# Mutational analysis of a minibinder against a DUF1844 domain-containing protein

The starting design, a 94-residue minibinder, lay against a DUF1844 domain-containing protein from the Bacteroidota/Chlorobiota group. All structures and binding changes were computed, and none was confirmed by measurement.

Target (possibly a single domain): MEKVNELFKSLVYSFHFQTMMNLGKIKNPVSDKIEKDLNAAEMSIDILEMLKTKTAGNLDESEVRFLDAVLTEVRMNYASEKSKPEEITDSGKEEEKNT

Starting design: DLEKAIEKLKSKGFKEKEVKSPIDMVASFIEAGGDNYLLIYLILKLFLNFIENAMRELEEKGETDSKTYRRLRIYKIVSNFFIELAKEKIEASQ

Modelled complex:
């Protein structure tokens, strides 16, 4: 049971990592470059929101706190990046995705 | 623990400037887990799998002499170092 809860947190963290890379906050370790993709970041945030909704009532306190902390951070960083003068490539998708 | 990882990498011939960014990234995974060594272990295993898949792709292309591959080796060494430490902590708590 404890391992199942920690697996959930590790999954949540993997989407946090992907989101932060796509928001330009973390370098991609393969390319060693900052590579923004706000559409991919929004998708990863949508997945995290979906996880919160689908798991409601089924998480222990530590899982809820971990998920909420991650959501708070990615929502804040997404809002900050969305409010900047735009430099995104509208037609481009990053060829290298996710971890 | 971070200083031991740096020393291990230096003993394998890596320069400090090559290792700083990879160590900082792995350290952030450890911070995310806090005192939860099982969580740290699982986060690192997911990251190691990603790194090993990227290394395998470069091996298939014959690009093992690249700076990218060398950097991925650093990530693998650092990740494995902390995975083993997390395992020791998990076993000690049982």
């Amino acid at each position: 049971m404890e391992k199942v809860n920690e697996l959930f947190k590790s999954l949540v963290y993997s989407f946090h990592f992907q989101t932060m890379m796509n928001l330009g906050k973390i370098k991609n370790p393969v390319s060693d470059k900052i590579e923004k993709d706000l559409n991919a970041a929004e998708m990863s945030i949508d997945i995290l929101e979906m996880l919160k909704t689908k798991t409601a009532g089924n998480l222990d306190e530590s899982e809820v706190r971990f998920l909420d902390a991650v959501l708070t951070e990615v929502r804040m960083n997404y809002a900050s990046e969305k409010s900047k003068p735009e430099e995104i490539t509208d037609s481009g998708k990053e060829e290298e995705k996710n971890t | 623990d971070l200083e031991k990882a740096i020393e291990k990498l230096k003993s394998k011939g890596f320069k400090e400037k090559e290792v700083k960014s990879p160590i900082d990234m792995v350290a952030s995974f450890i911070e995310a887990g806090g005192d939860n060594y099982l969580l740290i272990y699982l986060i690192l295993k997911l990251f190691l799998n990603f790194i090993e898949n990227a290394m395998r792709e470069l091996e298939e292309k014959g690009e093992t002499d690249s700076k990218t591959y060398r950097r991925l080796r650093i990530y693998k060494i650092v990740s494995n170092f902390f995975i083993e430490l997390a395992k020791e902590k998990i076993e000690a708590s049982q």

Binder helices 2 and 3 covered the target's helical stretch from Glu2 to Phe17, while helices 2, 3 and 4 met a target loop around Pro29 and Val30. Each step mutated the incumbent, the best design so far, and was compared with it.

## 1. p.Phe50Tyr/p.Ala54Val

In binder helix 3, Phe50 contacted target Pro29 and Val30, and Ala54 contacted Val30. The variant was strongly disfavored by the calculation and had no reliable binding pose. Added bulk may have crowded the loop, but the mutations were not separated here.

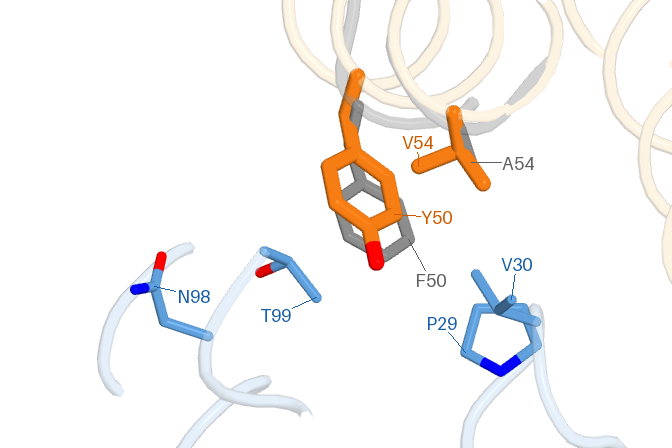
p.Phe50Tyr/p.Ala54Val laid onto the earlier pose near target Pro29 and Val30, with old side chains gray, new ones orange and target residues blue. Only one of the repeated predictions is pictured each time, with dashes for its possible hydrogen bonds; a bond that most other predictions lack is treated as absent in the text.

## 2. p.Leu39Tyr/p.Arg71Asn

Binder Leu39 (helix 3) touched target Lys9, Ser10 and Phe66; Arg71 (helix 4) hydrogen-bonded to the backbone of Pro29 and Val30 and touched Asp32. The variant badly underperformed in silico, leaving its placement uncertain. Tyrosine may have been too large, or asparagine too short to reach the loop.

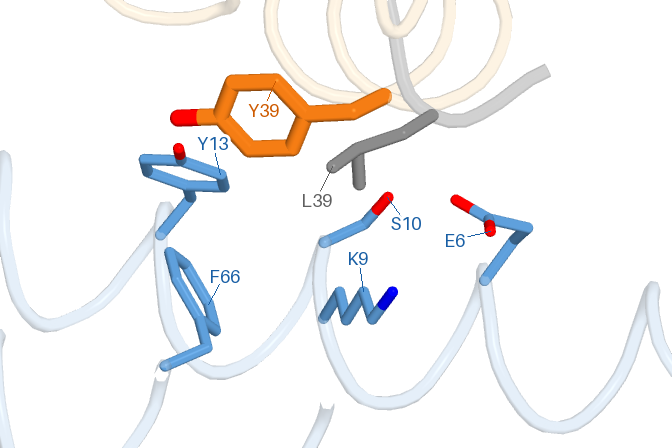
p.Leu39Tyr near target Lys9, Ser10 and Phe66.

## 3. p.Phe29Met/p.Leu42Phe

Binder Phe29 (helix 2) rested on target Tyr13 and Phe17, and Leu42 (helix 3) on Glu6 and Leu7. The calculation favored the variant, which became the incumbent.

Met29 kept the same partners, Phe42 additionally reached Lys3, and binder Met25 gained Lys27. Binder Leu38, Leu39 and Phe50 lost Lys3, Phe66 and Pro29, respectively. Either methionine's flexibility or the broader ring at 42 could have improved packing.

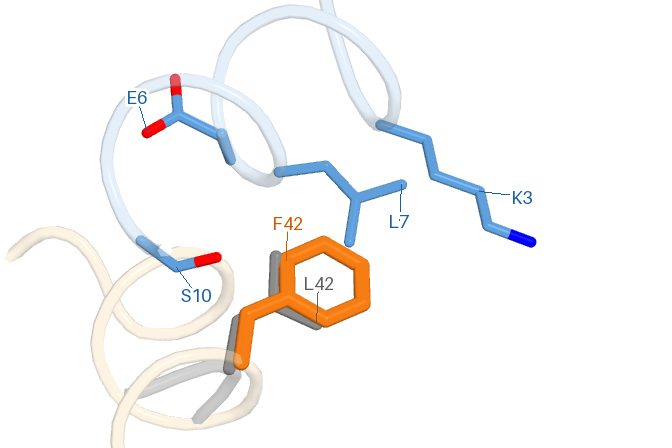
p.Leu42Phe near target Lys3, Glu6 and Leu7.

## 4. p.Phe42Asn/p.Leu72Asn

Binder Phe42 covered target Lys3, Glu6 and Leu7, while Leu72 (helix 4) met Val30. This was a much poorer predicted binder, with no dependable pose. Small amides probably replaced nonpolar packing poorly at one or both sites.

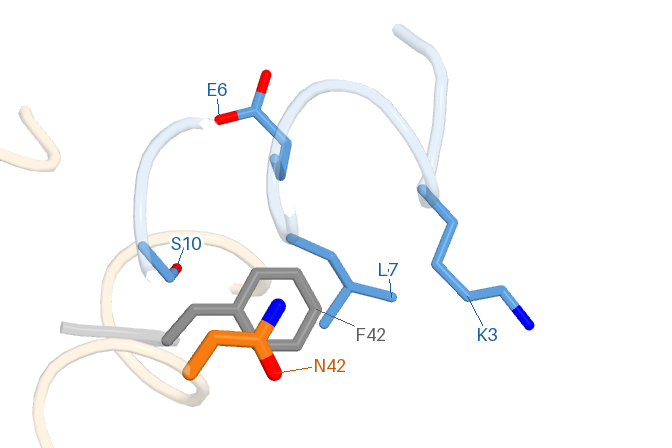
p.Phe42Asn near target Lys3, Glu6 and Leu7.

## 5. p.Ala32Asn/p.Leu39Lys

Binder Ala32 (helix 2) lay against target Tyr13, and Leu39 against Lys9 and Ser10. The calculation heavily disfavored the pair and could not place the binder confidently. Lysine may have been repelled by target Lys9, or asparagine may have crowded Tyr13.

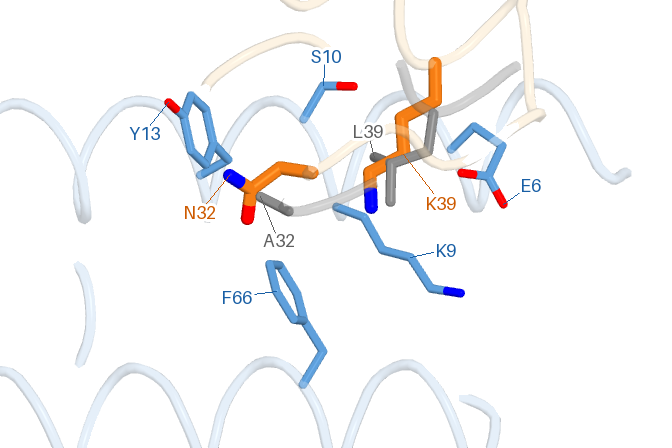
p.Leu39Lys/p.Ala32Asn near target Lys9, Ser10 and Tyr13.

## 6. p.Phe42Tyr

The ring of binder Phe42 lay across target Lys3, Glu6 and Leu7. Predicted binding was essentially unchanged, and the incumbent stayed. Tyrosine kept these contacts, suggesting that its hydroxyl was accommodated without benefit.

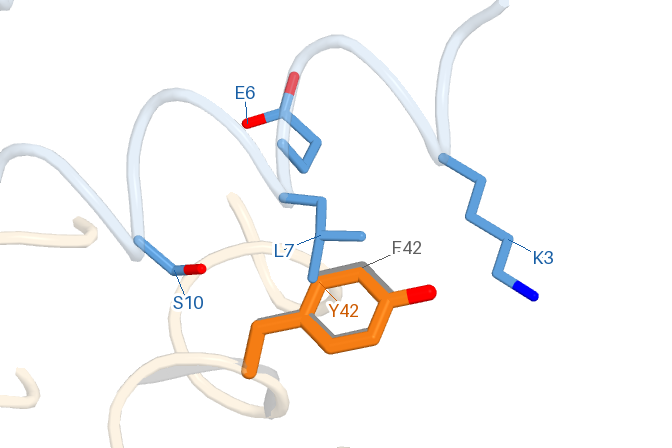
p.Phe42Tyr near target Lys3, Glu6 and Leu7.

## 7. p.Asn36Ser

Binder Asn36, in the loop before helix 3, hydrogen-bonded to target Glu6. The variant outperformed the incumbent in silico and replaced it. Serine retained the bond, while binder Leu38 regained Lys3 and Leu39 added Glu6 and Phe66. The shorter side chain may have let the helix settle closer.

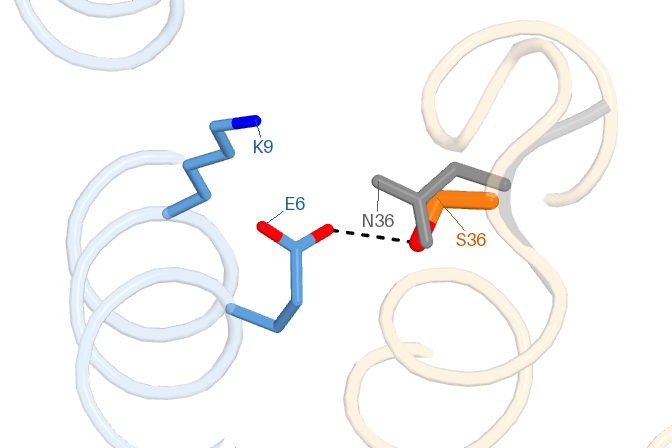
p.Asn36Ser near target Glu6 and Lys9.

## 8. p.Phe42Leu/p.Ile43Lys

Binder Phe42 touched target Lys3, Glu6 and Leu7; its neighbor Ile43 touched Ser10 and Tyr13. The result was a poorer predicted binder.

Leu42 exchanged Lys3 for Ser10, and Lys43 kept only Tyr13. Binder Phe47 gained Phe17, but Met29 lost Tyr13 and Phe17, and Ala32 lost Tyr13. The new charge may have displaced helix 2, although removing the ring could also have contributed.

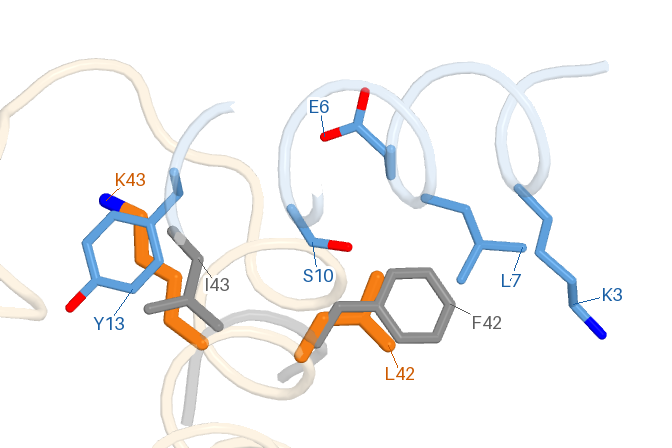
p.Phe42Leu/p.Ile43Lys near target Glu6, Leu7, Ser10 and Tyr13.

## 9. p.Leu39Glu/p.Leu72Gln

Binder Leu39 sat among target Glu6, Lys9, Ser10 and Phe66, and Leu72 against Val30. The pair was sharply disfavored by the calculation, and no credible pose emerged. Both mutations made nonpolar contacts polar, and glutamate may also have been repelled by Glu6.

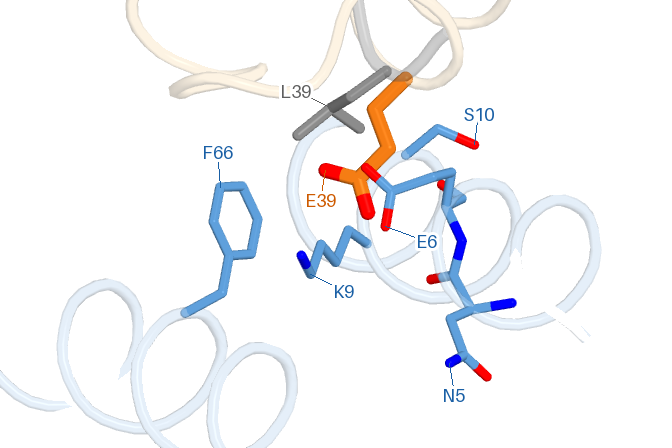
p.Leu39Glu laid onto the earlier pose near target Glu6, Lys9 and Phe66.

## 10. p.Met25Asn

Binder Met25 (helix 2) bridged target Phe17 and Pro29. This variant underperformed in silico. Asn25 made no persistent target contact, and binder Leu39 lost Glu6. Asparagine was probably too short and polar to span these hydrophobic rings.

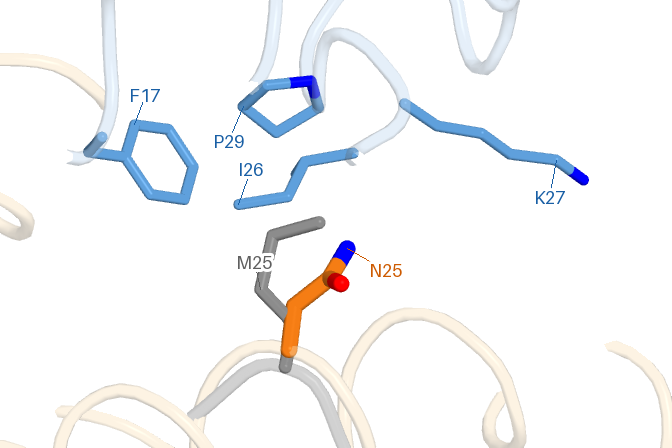
p.Met25Asn near target Phe17, Lys27 and Pro29.

## 11. p.Met25Phe/p.Met29Phe

Both binder methionines touched target Phe17, with Met25 also meeting Pro29 and Met29 meeting Tyr13. Predicted binding was far poorer. The binder adopted a different pose in which neither phenylalanine steadily contacted the target. Because the starting design accommodated Phe29, the ring at 25, or the two together, plausibly did not fit.

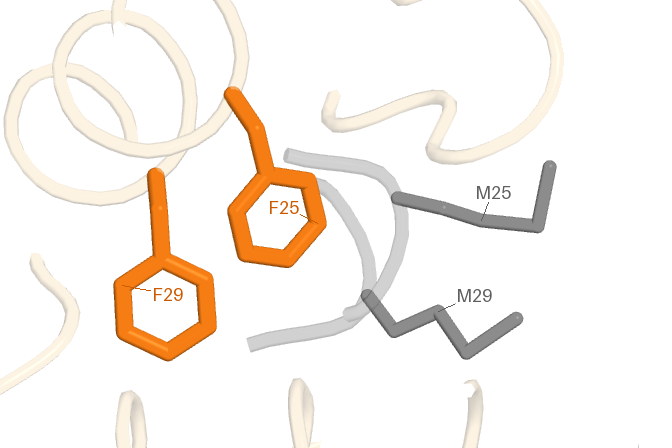
p.Met25Phe/p.Met29Phe, with the old binder laid onto the new pose and no target residue close enough to draw.

## 12. p.Ala5Val/p.Leu46Gln

Binder Ala5 (helix 1) had no lasting target contact, whereas Leu46 (helix 3) leaned on target Ser10. The variant was a better predicted binder and became the incumbent.

Gln46 preserved that packing and hydrogen-bonded to both the side chain and backbone of Ser10; Val5 stayed off the interface. Pairing an amide with the serine was the likelier cause, though neither mutation was tested alone.

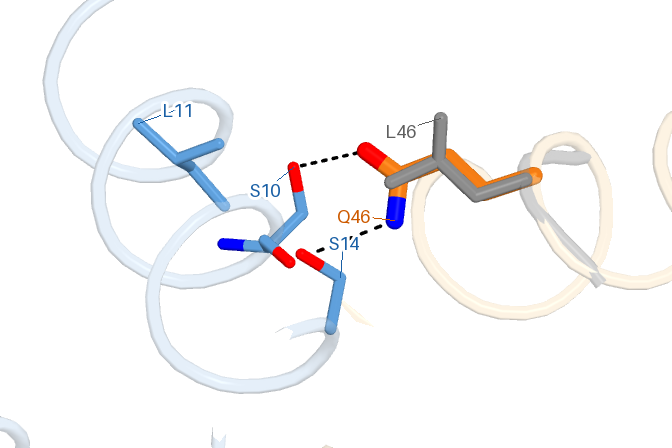
p.Leu46Gln near target Ser10, Leu11 and Ser14.

## 13. p.Leu38Ile/p.Phe47Leu

In binder helix 3, Leu38 contacted target Glu2, Lys3 and Glu6, and Phe47 contacted Pro29. The variant greatly underperformed in silico and lacked a well-defined pose. Altered branching at 38 or loss of aromatic packing against proline could have been responsible.

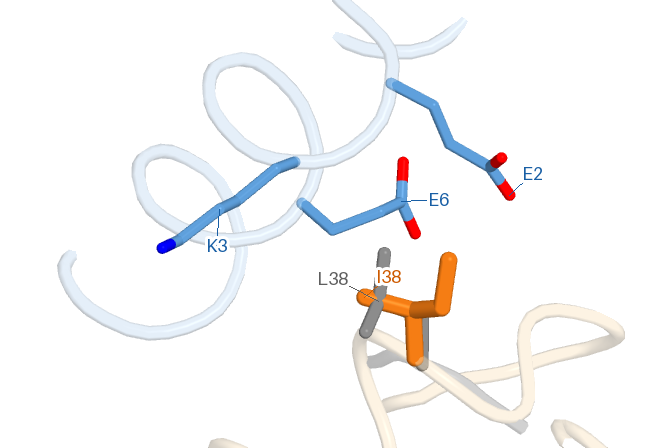
p.Leu38Ile laid onto the earlier pose near target Glu2, Lys3 and Glu6.

## 14. p.Phe42Tyr/p.Leu72Gln

Binder Phe42 adjoined target Lys3, Glu6 and Leu7, and Leu72 adjoined Val30. The calculation strongly disfavored this combination.

Tyr42 kept its partners, but Gln72 only grazed Val30, which lost binder Thr68 and gained Ala54. Since p.Phe42Tyr was neutral on an earlier incumbent, the polar glutamine beside Val30 was the probable cause.

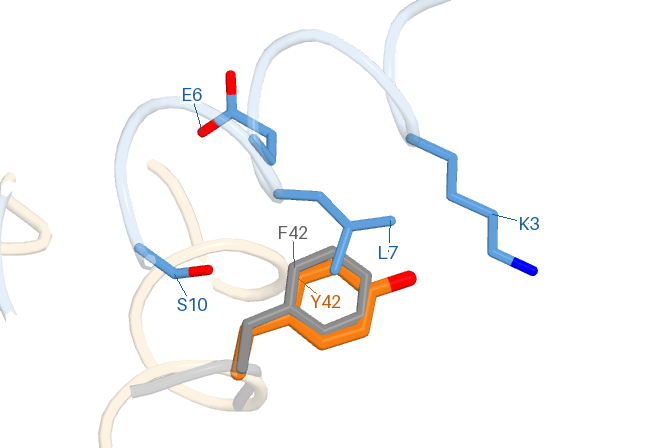
p.Phe42Tyr near target Lys3, Glu6 and Leu7.

## 15. p.Phe50Tyr

Binder Phe50 now touched only target Val30. The variant performed comparably in silico and was not retained. Tyr50 added Pro29, and binder Ala54 touched Val30, without evident benefit. This tolerance pointed to p.Ala54Val, or the combination, as the difficulty in step 1, although the background had changed.

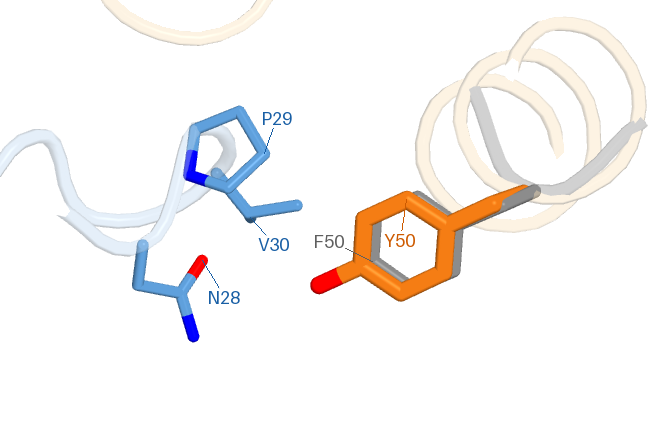
p.Phe50Tyr near target Asn28, Pro29 and Val30.

## 16. p.Lys12Glu

Binder Lys12 (helix 1) made no sustained target contact. The calculation showed no clear preference, so the incumbent remained. Glu12 also stayed off the interface, which probably explained why reversing the charge mattered little.

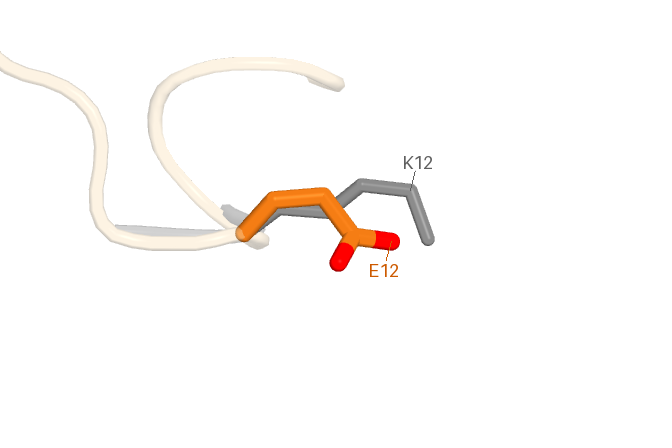
p.Lys12Glu, with no target residue close enough to draw.

## 17. p.Ala32Phe/p.Arg71Tyr

Binder Ala32 abutted target Tyr13, and Arg71 by now contacted only target Asp32. The variant was a far poorer predicted binder, with an unresolved pose. Phenylalanine may have overfilled the space beside Tyr13, or tyrosine may have forfeited attraction to the aspartate.

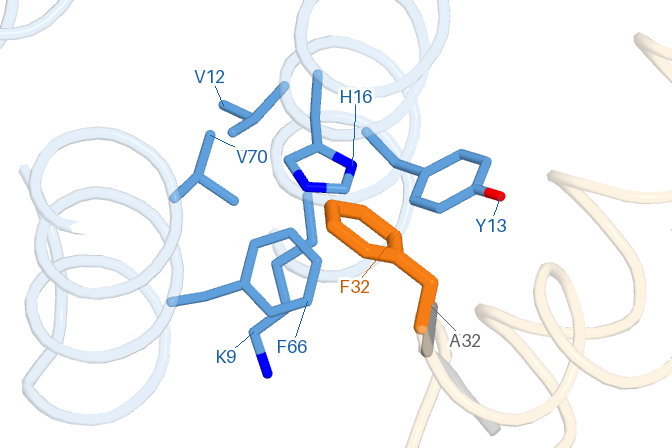
p.Ala32Phe laid onto the earlier pose near target Lys9, Val12, Tyr13 and His16.

## 18. p.Leu39Ile/p.Ile43Val

Binder Leu39 contacted target Glu6, Lys9, Ser10 and Phe66, and Ile43 contacted Ser10 and Tyr13. The pair was markedly disfavored by the calculation and yielded no trustworthy pose. Both residues remained hydrophobic, suggesting that shape mattered at one or both positions.

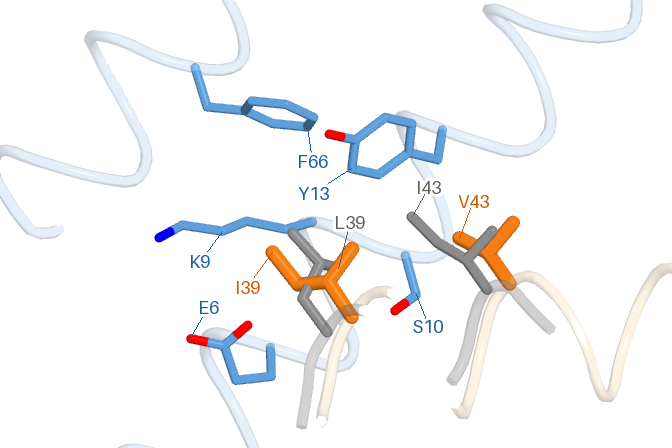
p.Leu39Ile/p.Ile43Val near target Ser10, Tyr13 and Phe66.

## Final design and interface preferences

The best design came from step 12 and carried p.Ala5Val/p.Phe29Met/p.Asn36Ser/p.Leu42Phe/p.Leu46Gln. It was a much better predicted binder than the starting design, with a confidently modelled interface.

Final design: DLEKVIEKLKSKGFKEKEVKSPIDMVASMIEAGGDSYLLIYFILKQFLNFIENAMRELEEKGETDSKTYRRLRIYKIVSNFFIELAKEKIEASQ

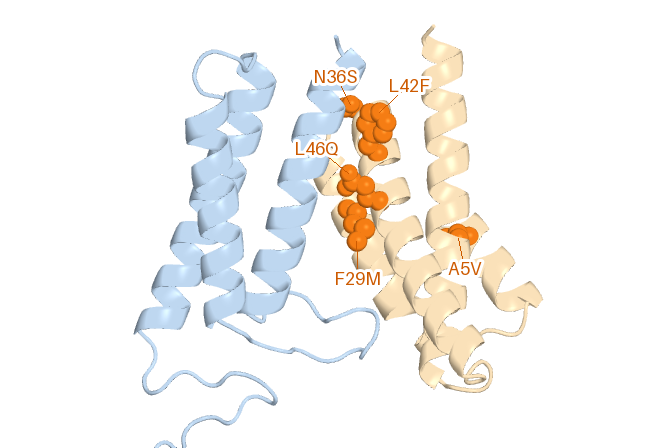
The final complex, with the target pale blue, the binder pale orange and side chains differing from the start as orange spheres.

Along the target helix, the predictions favored closely fitted nonpolar binder residues: Leu38, Leu39 and Ile43, an aromatic ring at 42, and flexible Met25 and Met29 plus small Ala32 around target Tyr13 and Phe17. Polar residues were favored where they had hydrogen-bond partners, namely Ser36 with target Glu6 and probably Gln46 with target Ser10.

At the target loop, the favored design kept Phe47 and Tyr75 against Pro29; Phe50, Thr68 and Leu72 around Val30; and Arg71 beside Asp32. Tyrosine was tolerated at binder positions 42 and 50.

The predictions argued against polar residues at binder positions 25 and 72, charge at 39 or 43, added bulk at 25, 32 or 54, and even conservative reshaping of the helix 3 contacts. Most of these cautions came from paired mutations, so the contribution of each position remained uncertain.